# Sequence variants of a minibinder against PuuR

The target is the HTH-type transcriptional regulator PuuR from Negativicutes.

Target sequence: MTIAERIIYLRREKGYSTNKLAQLAEIGQATLREIEIGKKSPNITTLEKICKALEISLADFFTLESDTITINHNNDEMDDLPEHIKQEIDLIKEFVLFKHGIKKPGIDK

Starting binder: SSIREFLLSMVDEILRAAEREGASPVVIRGVYTLKELVKKSRMYLGIIMMLHVLSEAVDNEPKPLPEVKRRLKILLRLVEEDYEADKAADQ

Co-folded model of the target and the binder:
């Protein structure tokens, strides 16, 4: 999913045309059209204007959860893995950091 | 514990670097948005998308932010490599 596809999806959920969203966000209609067809990547300020018009936060814009299922507090894909798998992933990450000469944050002593 | 805490630690280091280097309010808000995504997101893809947006914002600052830029590149690479590894494991 691209930023353009996300904008199109969210504005259609509100029932807005491209021109209506551009009007509400106070951005140029041509600019928003170029963003929606993928010709232009929006900057943070432009995204904030779009999100304000859509009545969501910028964090919500990037939260790609369209699940209709009620999820318990324990259903987190990043944290749902068994502990031995998480430990193996951590070892792989440390190896990748070592391979690229990158120090782990906060361990520099 | 593990992966999320590690990513949050890296985002906190980016925030400290942004403050030390005098980043604009746009970049600072972007780093806070990234922090919220790492706290709440269940999917790497949204985090990757925000990392690209934030990286461009840093590049467009009137003043260079070399430490912020370096740390963002490291974080993006780590997150993208995990995403690609998960896709490959899905066979």
């Amino acid at each position: 999913m691209t930023i353009a596809e996300r904008i199109i999806y969210l504005r259609r959920e509100k029932g807005y045309s491209t021109n209506k969203l551009a009007q509400l966000a106070e951005i140029g209609q041509a600019t928003l059209r170029e963003i929606e067809i993928g010709k232009k990547s929006p900057n943070i300020t432009t995204l904030e204007k779009i999100c304000k018009a859509l009545e969501i936060s910028l964090a919500d814009f990037f939260t790609l959860e369209s699940d209709t299922i009620t999820i318990n507090h324990n259903n987190d894909e990043m944290d749902d893995l068994p502990e031995h798998i998480k430990q193996e992933i951590d070892l792989i990450k440390e190896f990748v950091l070592f391979k690229h000469g990158i120090k782990k944050p906060g361990i520099d002593k | 514990s593990s992966i999320r805490e590690f990513l949050l630690s890296m985002v906190d280091e980016i925030l400290r670097a942004a403050e030390r280097e005098g980043a604009s309010p746009v970049v600072i808000r972007g780093v806070y948005t990234l922090k919220e995504l790492v706290k709440k997101s269940r999917m790497y893809l949204g985090i990757i998308m925000m990392l690209h947006v934030l990286s461009e914002a840093v590049d467009n600052e009137p003043k260079p932010l070399p430490e912020v830029k370096r740390r963002l590149k490291i974080l993006l690479r780590l997150v993208e490599e995990d995403y690609e590894a998960d896709k490959a494991a899905d066979q």

All structures and binding effects here are computed predictions, not measurements.

## 1. D86A

Does D86A, in the binder's helix 4, loosen its predicted hold on the target?

Result: No, the modelled hold becomes much firmer.

D86 has no stable target contact, while alanine just grazes target I69. The binder shifts: its R42 and Y44 gain backbone hydrogen bonds to target I71 and D67, and its M43 meets target T70, although its L45 leaves target L64. Removing a charge near hydrophobic I69 may let this target loop settle against the binder. This variant becomes the parent sequence.

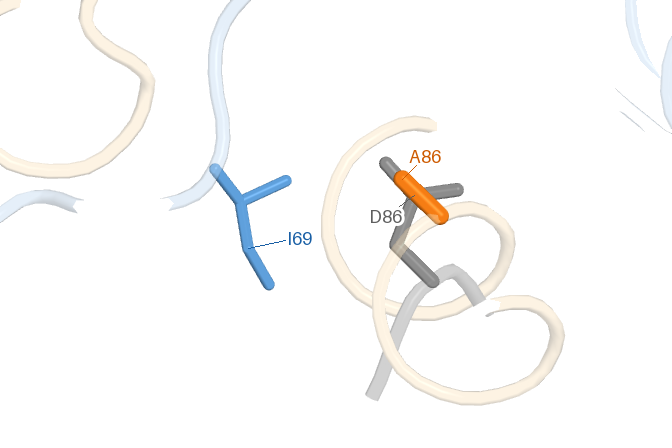
D86A beside target I69, with the old binder overlaid on the new pose, the old side chain gray, the new one orange and target residues blue. The close-ups each come from a single predicted structure, whose polar contacts are dashed; only those that persist from model to model count as bonds in the text.

## 2. R4K and Y83Q

What affinity change is expected from R4K in helix 1 together with Y83Q in helix 4?

Result: A predicted decrease.

Lysine loses arginine's faint contacts with target I71 and N72, and glutamine loses tyrosine's packing against target I69. The pose moves, giving binder D82 a salt bridge to target K93 but separating binder R42 from target I71. Either substitution could be responsible, and neither is kept.

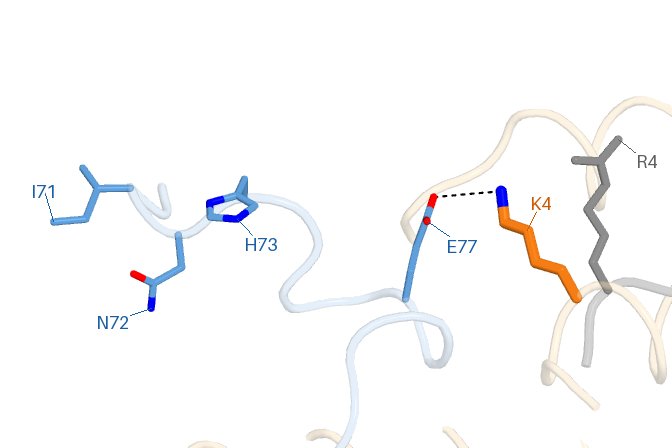
R4K with target I71, N72, H73 and E77.

## 3. Y83L

Should Y83L alone bind worse than the parent sequence?

Result: Yes, it is predicted to bind worse.

Leucine still rests against target I69, but binder M43 loses target T70. Hydrophobicity alone seems insufficient here, and the broad tyrosine ring may support the target loop better. Y83 stays.

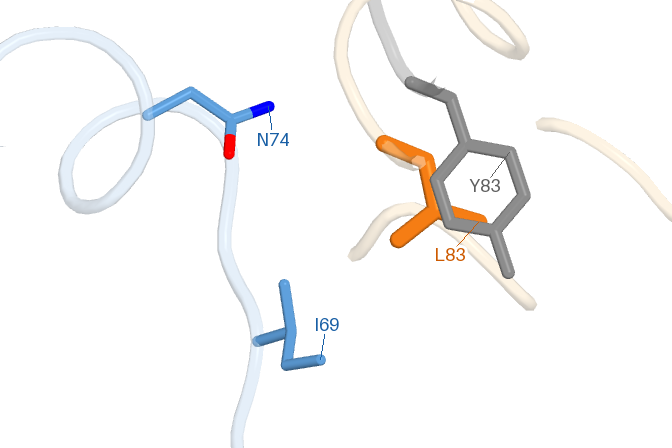
Y83L with target I69 and N74.

## 4. T33V

Does T33V, in helix 2, weaken the binder's hold?

Result: Yes, the predicted hold is far weaker.

T33 sits against target L58 and A59. With valine, the binder cannot be placed reliably, so there are no new contacts to compare. The two side chains are similar in size, which suggests that threonine's hydroxyl matters. T33 is retained.

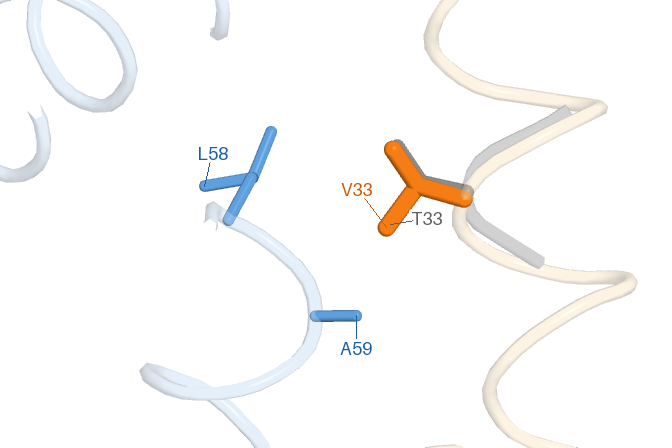
T33V with target L58 and A59.

## 5. K87S

How is affinity expected to change with K87S in helix 4?

Result: Predicted affinity falls.

Lysine lies against target I69, which the shorter serine hardly reaches. Binder Y44 gains a backbone hydrogen bond to I69, but this apparently cannot replace the packing from lysine's long carbon chain. The parent sequence stands.

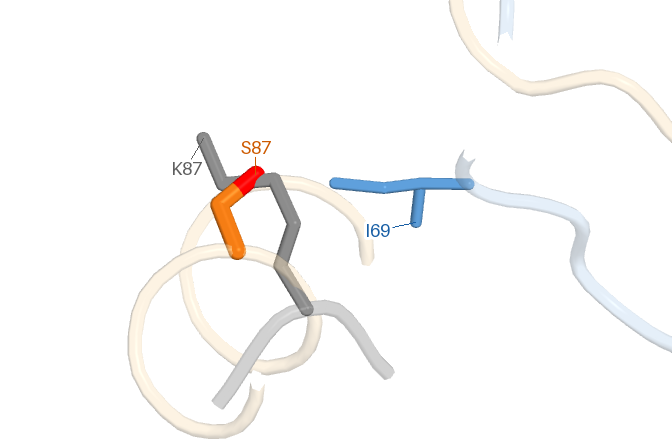
K87S with target I69.

## 6. L78W

Would L78W, also in helix 4, bind less well than the parent sequence?

Result: Yes, computed binding is worse.

Leucine lightly contacts target I92 and V96, whereas tryptophan finds no lasting partner. The bulky ring may fit poorly beside this target helix, so L78 stays.

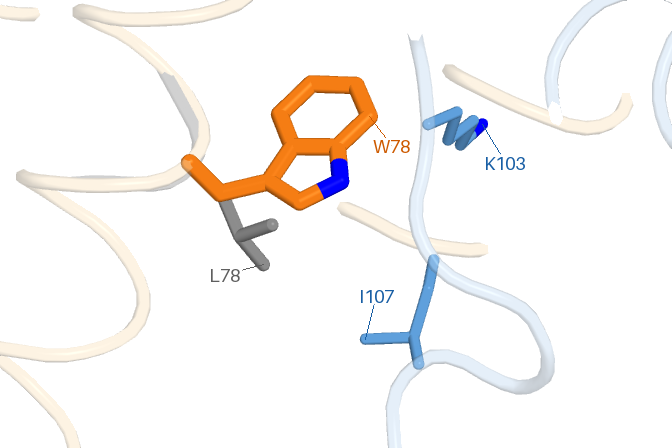
L78W with target K103 and I107, the old binder overlaid on the new pose.

## 7. M50F and D82L

Do M50F in helix 3 and D82L in helix 4 together reduce the binder's grip?

Result: No, the predicted grip tightens.

Phenylalanine keeps methionine's contact with target F62 and adds target L58. Leucine reaches target I89, where aspartate had no consistent partner. As the pose shifts, binder Y44, L45 and M49 meet target M78, L64 and T2, while binder L37 and R42 leave target A59 and I71. Both substitutions plausibly bury more hydrophobic surface, but their contributions cannot be separated. Both enter the parent sequence.

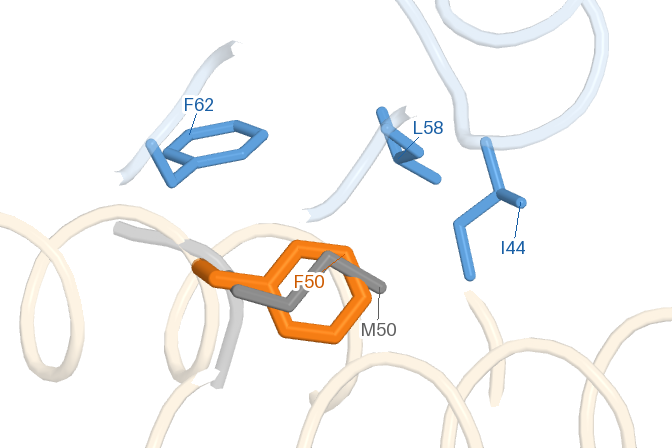
M50F with target I44, L58 and F62.

## 8. D90N

What should D90N, near the binder's C-terminus, do to affinity?

Result: Nothing to speak of, in the prediction.

Neither side chain holds a target contact in this comparison, which may be why the charge matters little. D90 remains.

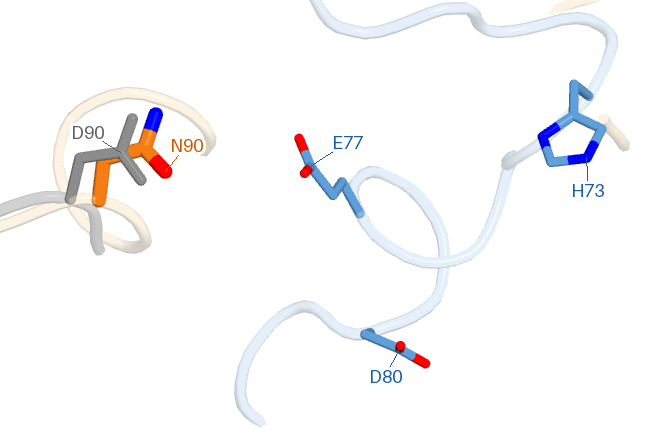
D90N with target H73, E77 and D80.

## 9. R71P

Should R71P, in helix 4, bind worse than the parent sequence?

Result: No, predicted binding is about the same.

Arginine's packing against target I102 gives way to a glancing contact with target H100. Proline often disrupts helices, but no clear penalty appears here. It is not adopted.

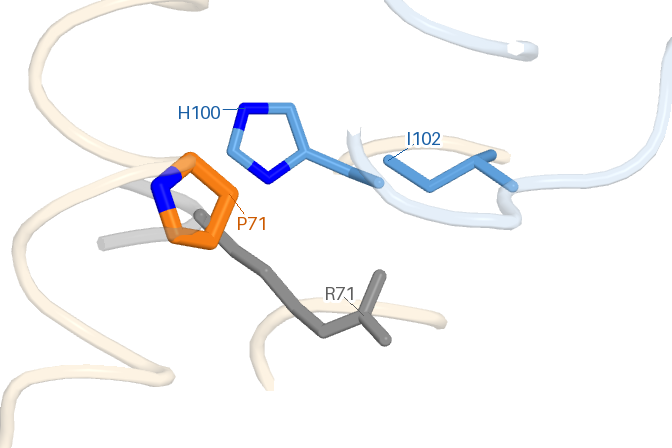
R71P with target H100 and I102.

## 10. I74N

Does I74N, a turn further along, loosen the hold?

Result: No, the modelled hold is essentially unaffected.

Isoleucine leans on target H100, while asparagine only brushes it and target V96. Together with R71P, this suggests that this stretch of helix 4 contributes little. The parent sequence is unchanged.

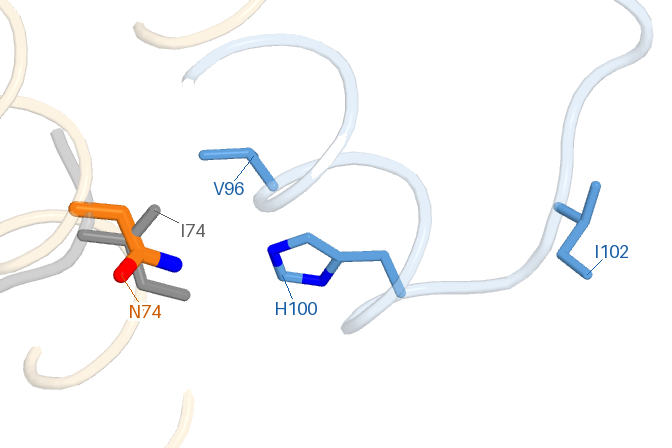
I74N with target V96, H100 and I102.

## 11. L82W

What is the expected affinity change for L82W in helix 4?

Result: No appreciable change is predicted.

Tryptophan keeps the contact with target I89 and adds target I92, and binder I3, M43 and L45 also gain contacts. These additions bring no clear benefit, for reasons the contacts do not reveal. L82 stays.

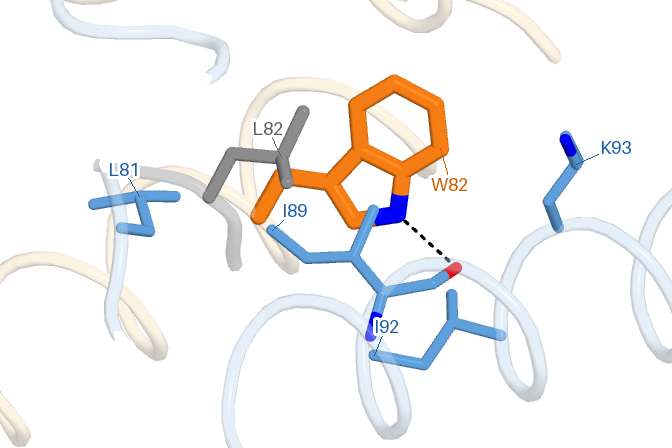
L82W with target L81, I89, I92 and K93.

## 12. F50N

Is F50N, in helix 3, likely to bind worse than the parent sequence?

Result: Yes, predicted binding is far worse.

Asparagine still meets target F62 but loses target L58, and binder M49 parts from target T2. A small polar amide probably covers this hydrophobic patch poorly. F50 is kept.

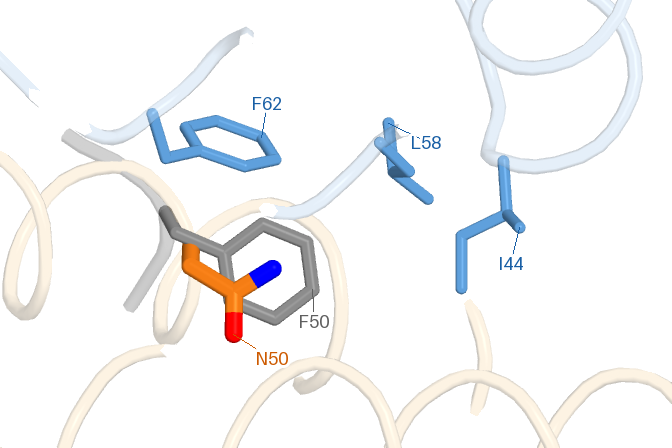
F50N with target I44, L58 and F62.

## 13. V27T and R71L

Do V27T in helix 2 and R71L in helix 4 weaken the hold?

Result: No, the computed hold is much the same.

Binder position 27 has no persistent target contact either way, while position 71 trades target I102 for a light touch on target V96. The binder repositions, bringing its I3 to target D76 but losing packing at target M78, L64 and I89. These changes may offset each other. Neither substitution is carried forward.

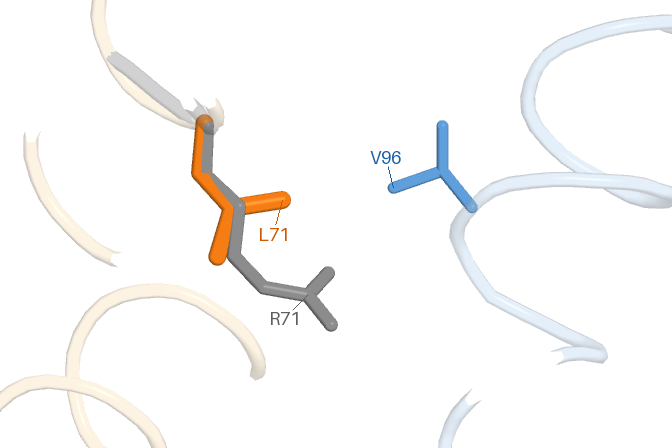
R71L with target V96, the old binder overlaid on the new pose.

## 14. S41A

How should affinity respond to S41A, in the loop between helices 2 and 3?

Result: Predicted affinity hardly changes.

Serine skims target E65 and M78, and alanine skims target T63 and M78, so this side chain seems peripheral. Binder I47 and L78 pick up target M78 and K93 without evident benefit. S41 stays.

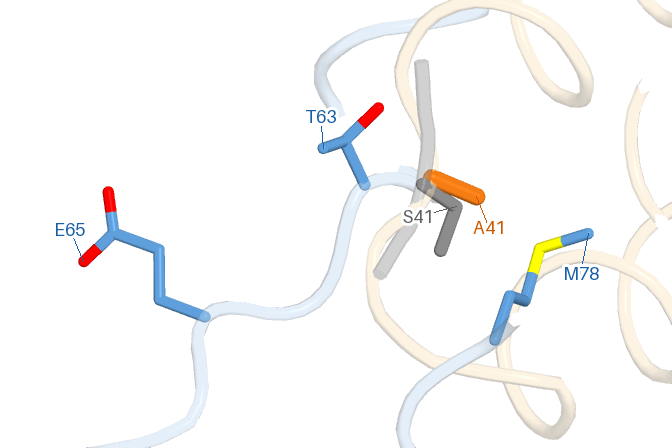
S41A with target T63, E65 and M78.

## 15. M43G

Should M43G, in the same loop, bind worse than the parent sequence?

Result: No, it is predicted to bind better.

Methionine rests on target L64, whereas glycine lies lightly along target D67, I69, T70 and I71. In the shifted pose, binder I3 nestles against target I71, E77 and L81, while binder Y44, L45 and L82 leave target M78, L64 and I89. Glycine's small size and flexibility may let the two loops fit more closely. This variant becomes the parent sequence.

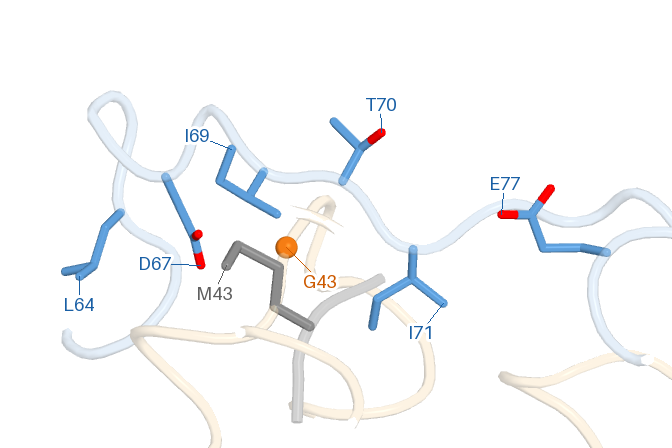
M43G with target L64, D67, I69, T70, I71 and E77.

## 16. L37T

Does L37T, in helix 2, reduce the binder's hold?

Result: No, the predicted hold is about the same.

Leucine presses against target F62, while threonine only grazes it and target A59. Binder E13 loses its salt bridge to target K99, and binder T33 loses target A59. The contacts do not explain why these losses are tolerated. L37 is retained.

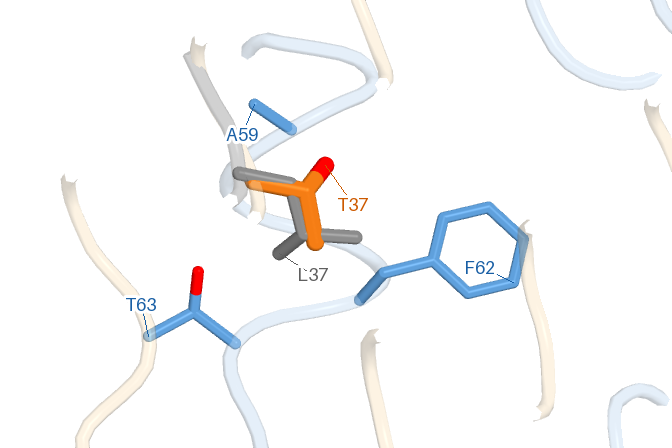
L37T with target A59, F62 and T63.

## What PuuR wants from a binder

The best design carries M43G, M50F, D82L and D86A. Its interface is confidently modelled, and it is predicted to bind far better than the start.

Final binder: SSIREFLLSMVDEILRAAEREGASPVVIRGVYTLKELVKKSRGYLGIIMFLHVLSEAVDNEPKPLPEVKRRLKILLRLVEELYEAAKAADQ

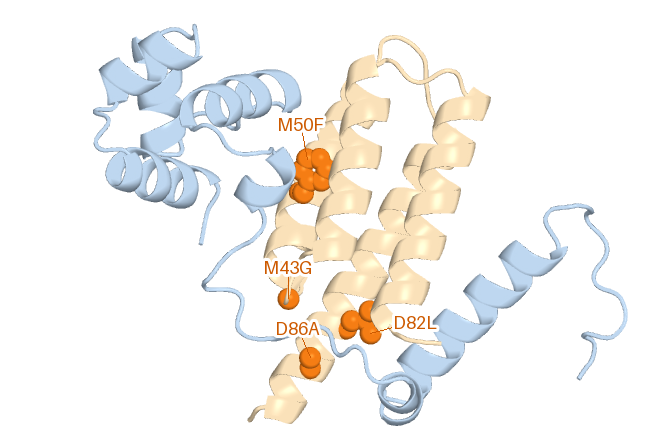
The final complex, with the target pale blue, the binder pale orange and side chains that differ from the start as orange spheres.

The predictions favor hydrophobic cover for target L58 and F62, supplied by binder F50. Nearby, binder M49 meets target I3 and F62, and binder V26, V53 and A57 surround target I44. Binder T33, against target L58 and A59, is strongly preferred to valine. Binder R29, K40 and E13 form salt bridges with target E48, D60 and K99, although no variant substitutes them.

Along the target loop from D67 to I71, the predictions favor small residues at binder positions 43 and 86, with backbone hydrogen bonds from binder R42, Y44, L45 and G46. Target I69 appears to suit the ring of binder Y83 and the long chain of binder K87. Further along, target L81, I89 and I92 meet hydrophobic binder residues, including I3, F6, L78 and L82.

The modelled outcomes argue against asparagine at binder position 50, valine at 33, aspartate at 86, tryptophan at 78 and smaller side chains at 83 or 87. Binder positions 37, 41, 71, 74 and 90 look more forgiving, and extra contacts alone do not guarantee better predicted binding.